Editing a minibinder against a Comamonas ABC transporter

Target, an ABC transporter from Comamonas: MRALDDHEAAVQQPCLHWHDLRLAGAAPTAPGWSKTLSPGLILLLDASGDAAAPWLPVLAGRVPALSGQLHCGGVDSRHLQAYAAQVFWQNPREPLARREQLVSEWVAQTAQRWPLWDEAAWQRHVQGFVLKPQLGKPLWHLSTGSLRKLWMAAALASGAKLTVIDEPTAGLDGTALRYLQQALDALGAQLADAEAEDAAEVPPRWVLVAHWEALSDVTWDALVELPDPVG

Starting binder: MSPSAFSAENYEADLPDLEDLEYEYAEYMDEEEYEEFAEIMEEFRELIEDAKNNKDGTEKEYKRRFRELMRRYLDLLFRVRRRKRQ

Modelled complex:
Amino acid sequence: MRALDDHEAAVQQPCLHWHDLRLAGAAPTAPGWSKTLSPGLILLLDASGDAAAPWLPVLAGRVPALSGQLHCGGVDSRHLQAYAAQVFWQNPREPLARREQLVSEWVAQTAQRWPLWDEAAWQRHVQGFVLKPQLGKPLWHLSTGSLRKLWMAAALASGAKLTVIDEPTAGLDGTALRYLQQALDALGAQLADAEAEDAAEVPPRWVLVAHWEALSDVTWDALVELPDPVG
Amino acid sequence: MSPSAFSAENYEADLPDLEDLEYEYAEYMDEEEYEEFAEIMEEFRELIEDAKNNKDGTEKEYKRRFRELMRRYLDLLFRVRRRKRQ
């Protein structure tokens, strides 16, 4: 039966993968970038500090690649809006869209958007990052560090099929950093356990963390070095 | 059919990138570190071969073992990298 014989198509749809992906600013001779990733907690290594800014918007479906194919969970990124709809990424380089919105209102709106929002996890992260005093404030009243804690707590709780975290340690004191490491490690273990037990009942999830080094006490499923954006 | 099942082929495809990073920092490794990287890479290959043959483990066990090797690899890599920056 030829209709069911094409195992390449079936395998490609369920994964996070890209083939011959190129950035608009890359040299014409730069090689394309290809990668296939199993679900889990993934370190995107940005050793120079220059690669995350151009690559993450493409991987998150905010802008198209110059060329190549990118798929997540069976959705082709050439359908940019559909692709981006499955991605949680609060880009720290973007200005606040609604500065006067209360944190609590932003959280409620965010939780409503994500059907797999994990309220129990959210409450743990509120406690671990000590976010309760911030909930009644407008977003622009938060320090850079508190805002990043909010974004990471929501990202971790979102359940989004593709979750992107950039600059995870920026603005964090030692206590917050230790909690972040514990929370990431726990999430990675949870994803590994869920994938192994019964994947048909739990959708796959990729959590991409862009950072210049590995975080202490975090166990990763993969290391991916981000290519030089120029080539 | 679920794509979330452990795929030894996906992990195998990762290994050349890990080897490339190892080579990038090779001149900053002492002999013990170089031997430790080689040991870790060999363990990765053995784990992948075991998983391909579906020999003695479950997908959960293969995933856990891979994650532990990745932790050892990264701890060593960034220890060497911090020395390069000094």

All structures and outcomes here are computed predictions, not measurements.

1. Problem: This round edits the binder from S to L at position 4 and F to Q at 78. S4 has no lasting contact; F78 rests against target L45, E213 and A214. Good or bad for binding? Solution: Predicted to be very bad, so the starting binder remains the working design. No reliable placement emerges, perhaps because polar glutamine suits the greasy L45 and A214 poorly.

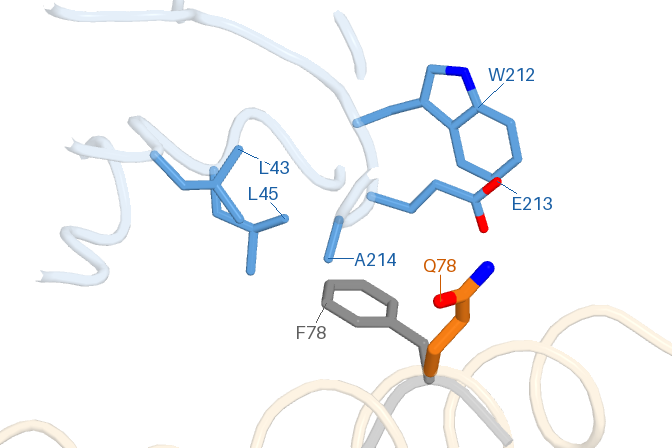
F to Q at 78 near target L45, E213 and A214, with the old side chain gray, the new orange and target residues blue. Throughout, dashed lines are the polar contacts of just the one model drawn; the text follows the consensus of the predictions, so the two can differ.

2. Problem: Take N to L at 10, R to L at 67 and F to W at 78. N10 hydrogen-bonds to target S38, R67 salt-bridges target D221, and F78 covers target L45. Does this tend to improve or spoil binding? Solution: It is predicted to spoil it badly, leaving no dependable pose. Leucine cannot make either polar link, and tryptophan may be too bulky.

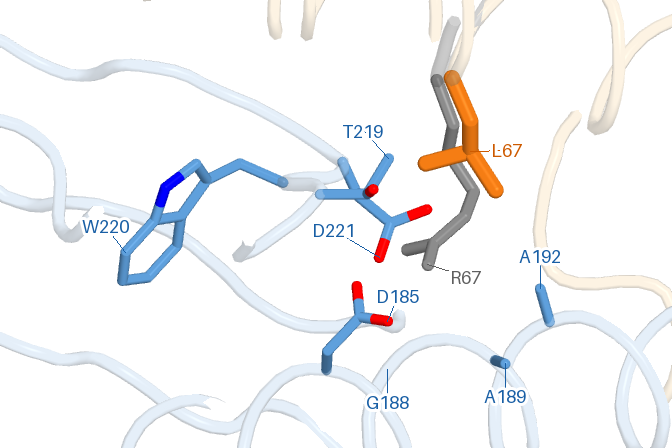
R to L at 67, overlaid on the earlier pose, near target T219 and D221.

3. Problem: K60 pairs with target D193, and R81 hydrogen-bonds to the target backbone at A47 and W212. Are K to R at 60 and R to N at 81 expected to increase affinity? Solution: No; a large decrease is expected. The placement becomes uncertain. Position 60 keeps its charge, so suspicion falls on asparagine's short reach.

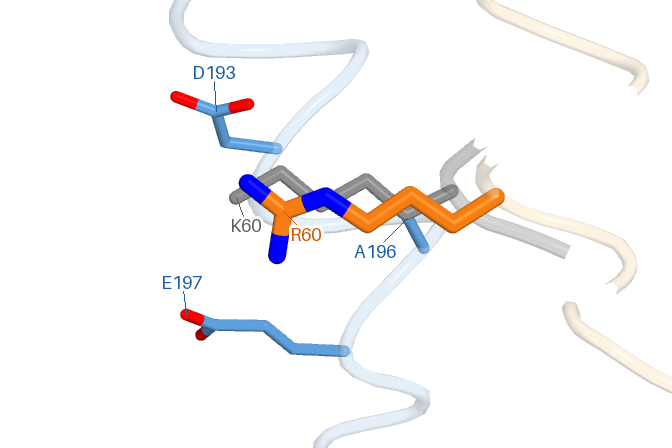
K to R at 60 near target D193, A196 and E197.

4. Problem: K60 meets target D193 and A196; L74 lies against target A214, W220 and L223. Do K to A at 60 and L to I at 74 gain affinity? Solution: Yes, predicted affinity improves, and both enter the working design. A60 grazes target A196, while I74 keeps target W220 and L223. Binder D14 and D17 lose their bridges to target K35, and D14 replaces N10 at target S38. The bridge from 60 seems dispensable, but the contacts do not explain the gain.

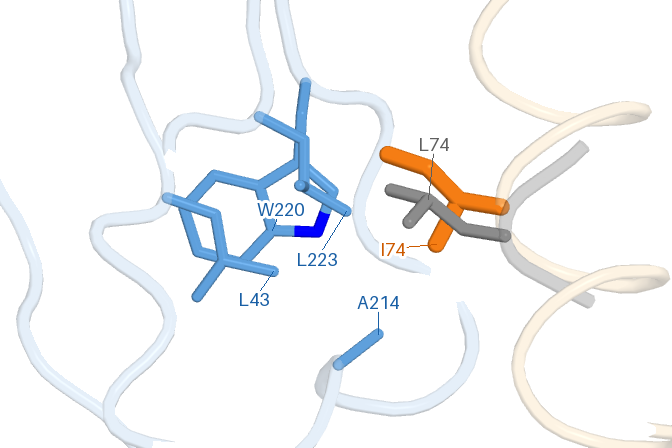
L to I at 74 near target A214, W220 and L223.

5. Problem: Consider M to N at 70, I to K at 74 and L to Q at 77. M70 contacts target D221 and A222, I74 covers target W220 and L223, and L77 brushes the latter. Keep, cut or indifferent? Solution: Cut; modelled binding worsens sharply. No convincing complex forms, probably because polar side chains now face a hydrophobic patch.

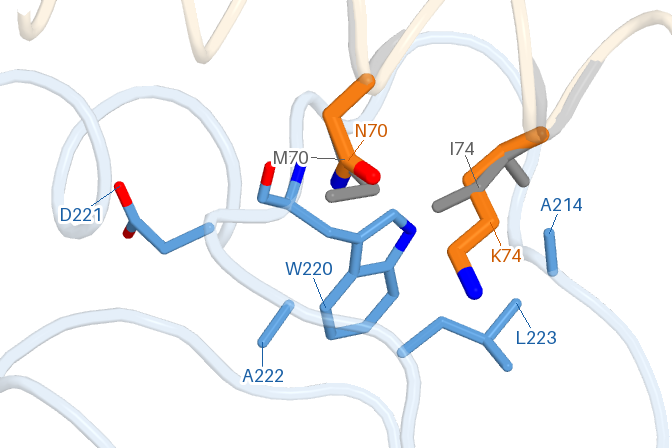
I to K at 74 and M to N at 70, overlaid on the earlier pose, near target W220, A222 and L223.

6. Problem: K63 contacts target A192 and D221; L77 skims target L223. With K to P at 63 and L to H at 77, how would the binder fare? Solution: Far worse than the working design, by prediction. The pose shifts, with P63 against target E195 and H77 grazing target L45. Proline removes a salt bridge and may distort the third helix.

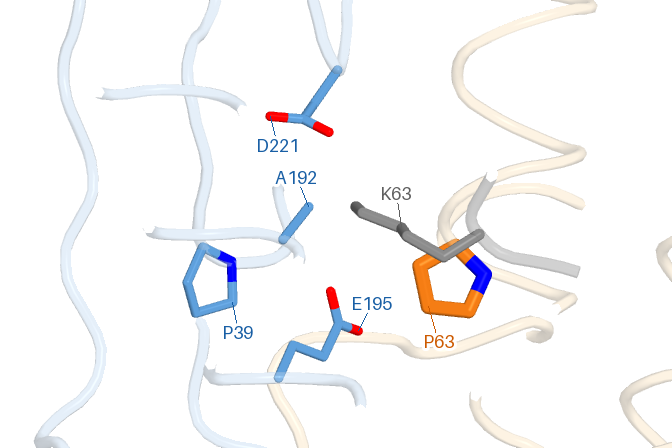
K to P at 63 near target A192, E195 and D221.

7. Problem: Take A to V at 13, F to T at 78 and R to L at 82. A13 meets target K35 and T36, F78 covers the target's L45 patch, and R82 pairs with target E213. Good or bad? Solution: Very bad in the prediction, with no settled pose. Reduced packing and a lost charge pair are plausible causes.

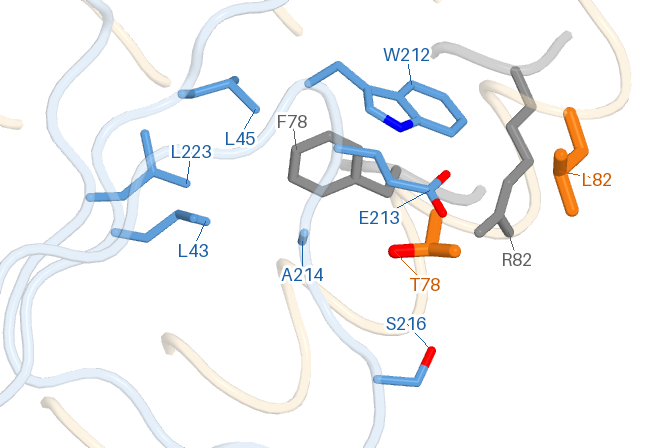
F to T at 78 and R to L at 82 near target L45, E213 and A214.

8. Problem: Neither S2 nor S4 touches the target consistently. Do S to T at 2 and S to L at 4 tend to improve or spoil binding? Solution: They seem to do neither in the model and are dropped. T2 stays free and L4 only brushes target Q13. This points to glutamine at 78 as the trouble in round 1.

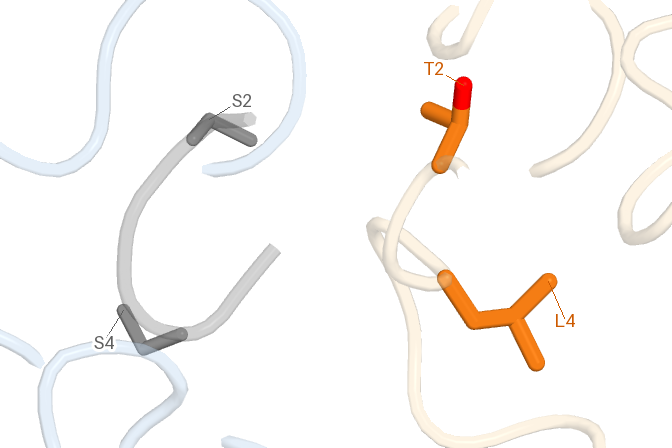
S to T at 2 and S to L at 4, with the old binder overlaid on the new pose.

9. Problem: F6 leans on target E195; R81 now only grazes target L45, A47 and W212. Are F to P at 6 and R to H at 81 expected to raise affinity? Solution: No; a decrease is expected. P6 has no stable partner and H81 just reaches target A47, suggesting that the smaller side chains cover too little.

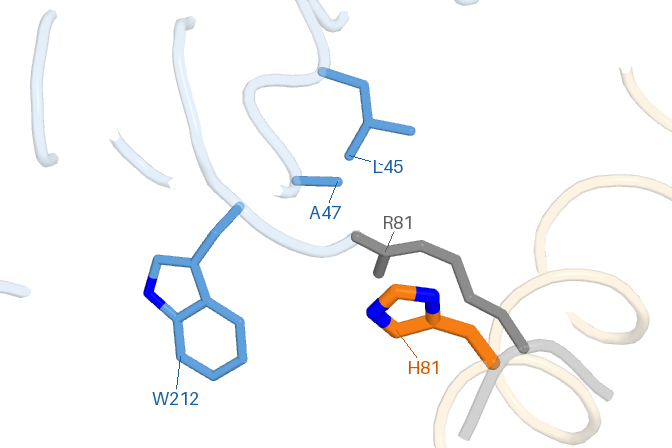
R to H at 81 near target L45, A47 and W212.

10. Problem: Consider E to R at 24, K to R at 63 and F to M at 78. E24 has no steady partner, K63 meets target A192 and D221, and F78 covers target L45, E213, A214 and L223. Is this a gain in affinity? Solution: Yes, computed affinity improves, and all three carry forward. R24 pairs with target E225. R63 adds a bridge to target E195 and a hydrogen bond to target P39's backbone. M78 retains the old contacts except target L223. Better charge matching may explain the gain, though no edit is isolated.

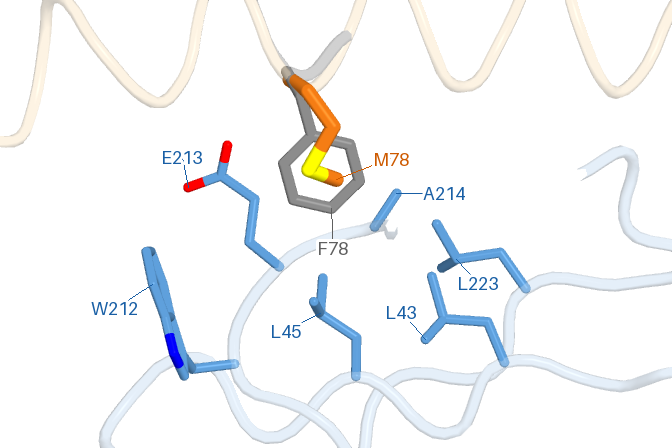
F to M at 78 near target L45, E213 and A214.

11. Problem: Take A to Y at 5, Y to F at 11 and R to W at 67. A5 is free, Y11 skims target S38 and D221, and R67 nestles among target G188, A192, T219 and D221. Keep, cut or indifferent? Solution: Cut; predicted binding worsens greatly. No trustworthy pose remains, perhaps because bulky, neutral tryptophan cannot replace arginine's salt bridge.

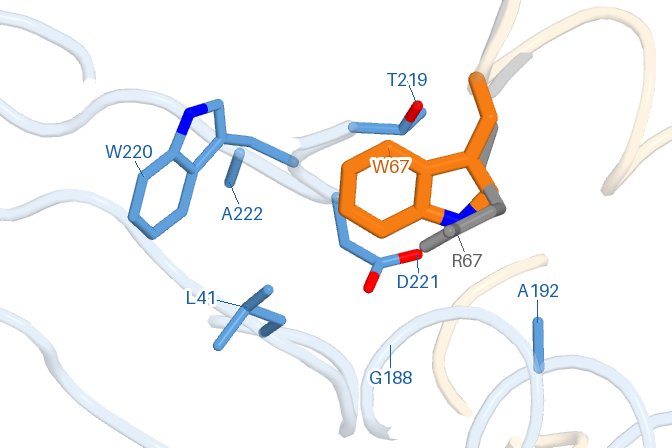
R to W at 67, overlaid on the earlier pose, near target G188, T219 and D221.

12. Problem: A5 is free, D14 pairs with target K35, and R67 bonds to target D221 and G188. With A to E at 5, D to K at 14 and R to K at 67, how would the binder fare? Solution: Far worse, as modelled, with no clear placement. K14 may repel target K35, and lysine at 67 keeps the charge but lacks arginine's spread of hydrogen-bond donors.

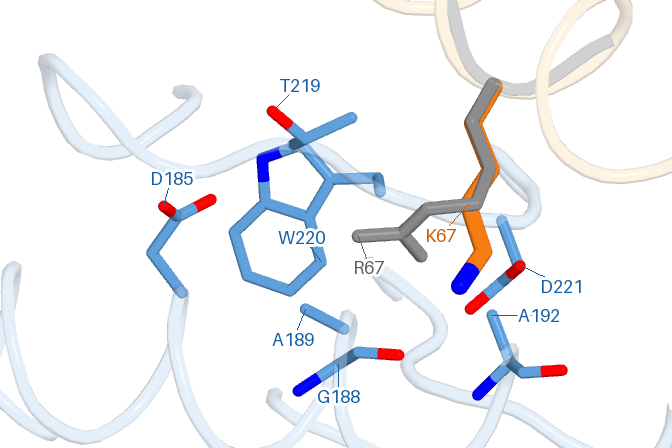
R to K at 67, overlaid on the earlier pose, near target G188, T219 and D221.

13. Problem: Consider P to G at 3, F to M at 6 and R to N at 63. P3 and F6 currently lack steady contacts; R63 engages target P39, A192, E195 and D221. Good or bad? Solution: Predicted to be very bad. M6 finds target Q13, but N63 bonds only to target A192's backbone. The lost salt bridges likely matter most.

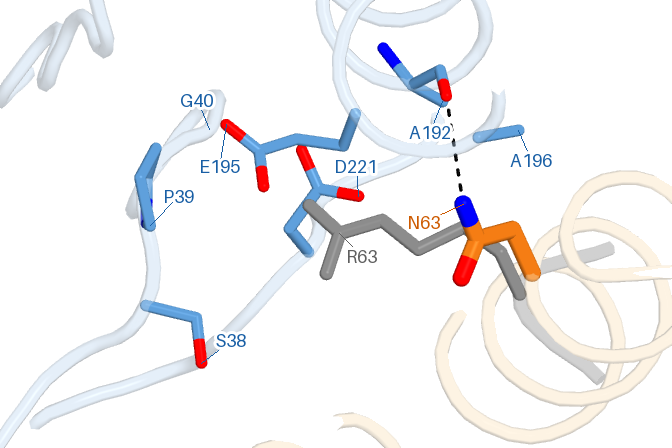
R to N at 63 near target P39, A192, E195 and D221.

14. Problem: Take R to H at 67, R to L at 81 and R to K at 85. R67 bridges to target D221, R81 rests on target L45 and A47, and R85 on target W212. Does this tend to improve or spoil binding? Solution: It tends to spoil predicted binding. H67 hydrogen-bonds to target D221, L81 keeps target A47, and K85 makes only glancing contact. Positions 63 and 67 both lose their salt bridges, a likely cost.

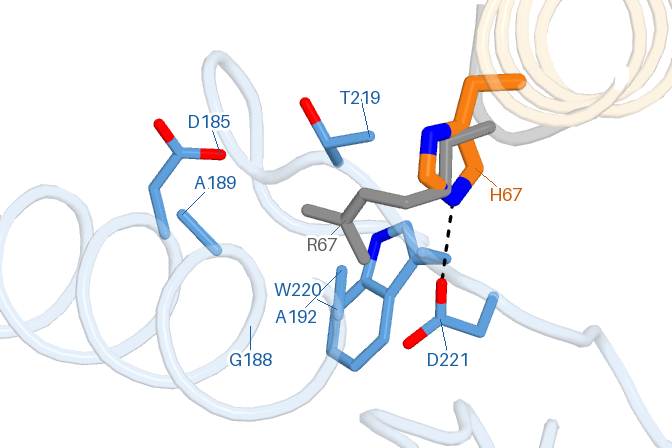
R to H at 67 near target T219 and D221.

15. Problem: Y34 makes no lasting contact, and M70 sits against target A222. Are Y to K at 34 and M to L at 70 expected to increase affinity? Solution: Yes, an increase is expected, and both join the working design. L70 spans target W220, D221 and A222, while K34 remains free. Fuller packing by leucine is the likelier cause, though it is not tested alone.

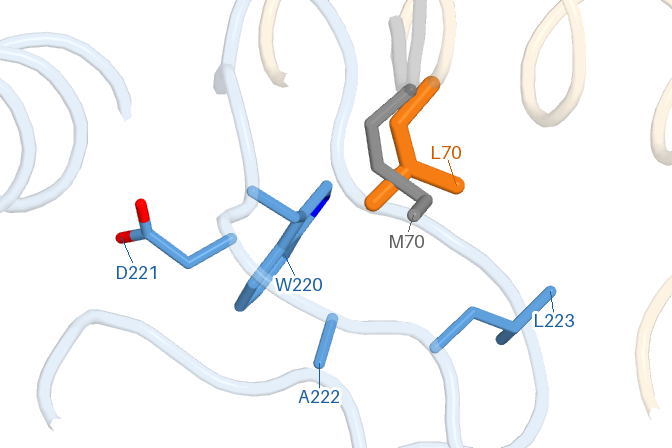
M to L at 70 near target W220, D221 and A222.

16. Problem: Consider A to F at 5, L to I at 18 and R to N at 81. A5 touches target P39 and E195, L18 meets target L223, and R81 bonds to the target backbone at A47 and W212. Is this a gain in affinity? Solution: No, predicted affinity falls steeply. F5 adds target P14, S38 and P204, but I18 loses contact and N81 merely brushes target W212. Extra loop contacts apparently cannot offset losses on the helices.

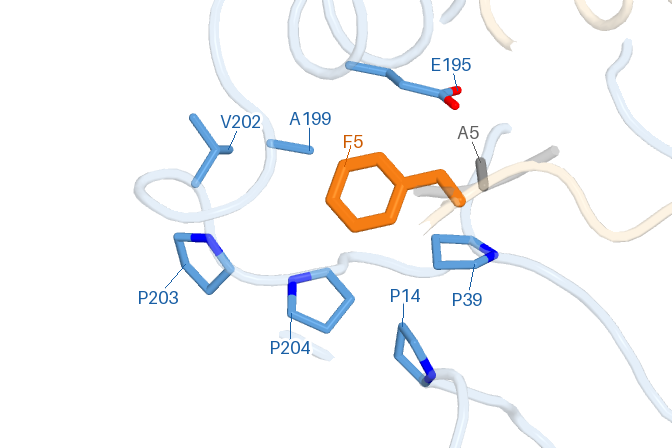
A to F at 5 near target P14, P39, E195 and P204.

17. Problem: Take S to N at 2, L to I at 21 and R to W at 63. S2's backbone bonds to target Q13, L21 rests on target L223, and R63 engages target P39, A192 and D221. Keep, cut or indifferent? Solution: Cut; computed binding worsens severely. No definite pose is found, and losing the charge at 63 is again a plausible cause.

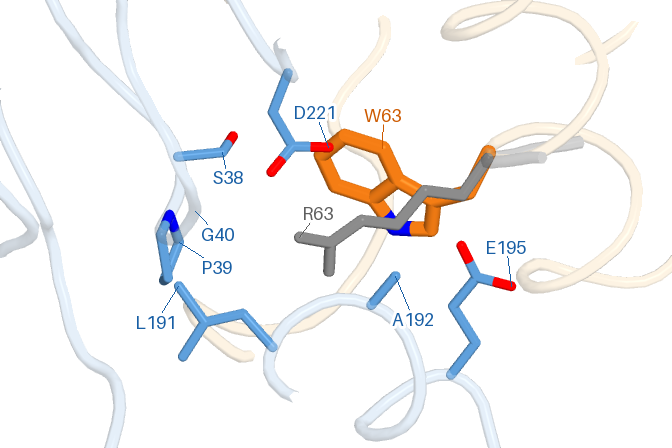
R to W at 63 near target P39, A192 and D221.

The best design comes from round 15 and is predicted to bind far better than the start, carrying R24, K34, A60, R63, L70, I74 and M78: MSPSAFSAENYEADLPDLEDLEYRYAEYMDEEEKEEFAEIMEEFRELIEDAKNNKDGTEAEYRRRFRELLRRYIDLLMRVRRRKRQ

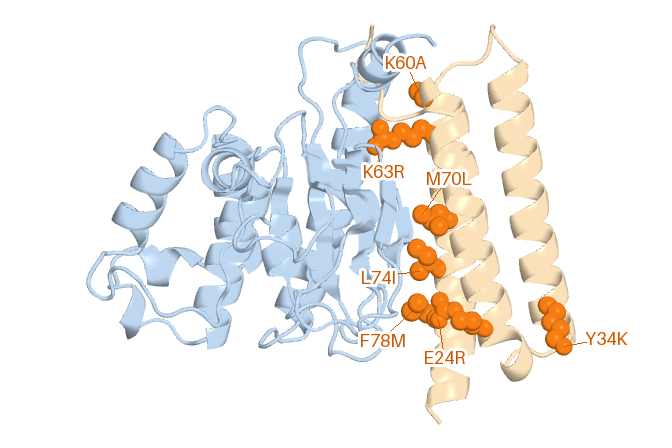
The final complex, with the target pale blue, the binder pale orange and side chains that differ from the start as orange spheres.

The predictions favor a hydrophobic center: binder L18, L21, L70 and I74 against the target stretch from W220 to L223, with methionine or phenylalanine at 78 over target L45 and A214. Around it they favor complementary charges, with binder R63 and R67 at target D221, and R24 at target E225. The best design also pairs binder R71 with target D217, R82 with target E213, and D14 and D17 with target K35. Arginine appears to suit 81, where it reaches the target backbone, while alanine suffices at 60.

They disfavor polar residues in the hydrophobic center, uncharged residues at 63, and every tested replacement of R67 or R81. Because the edits always come in groups, these preferences for single positions remain inferences.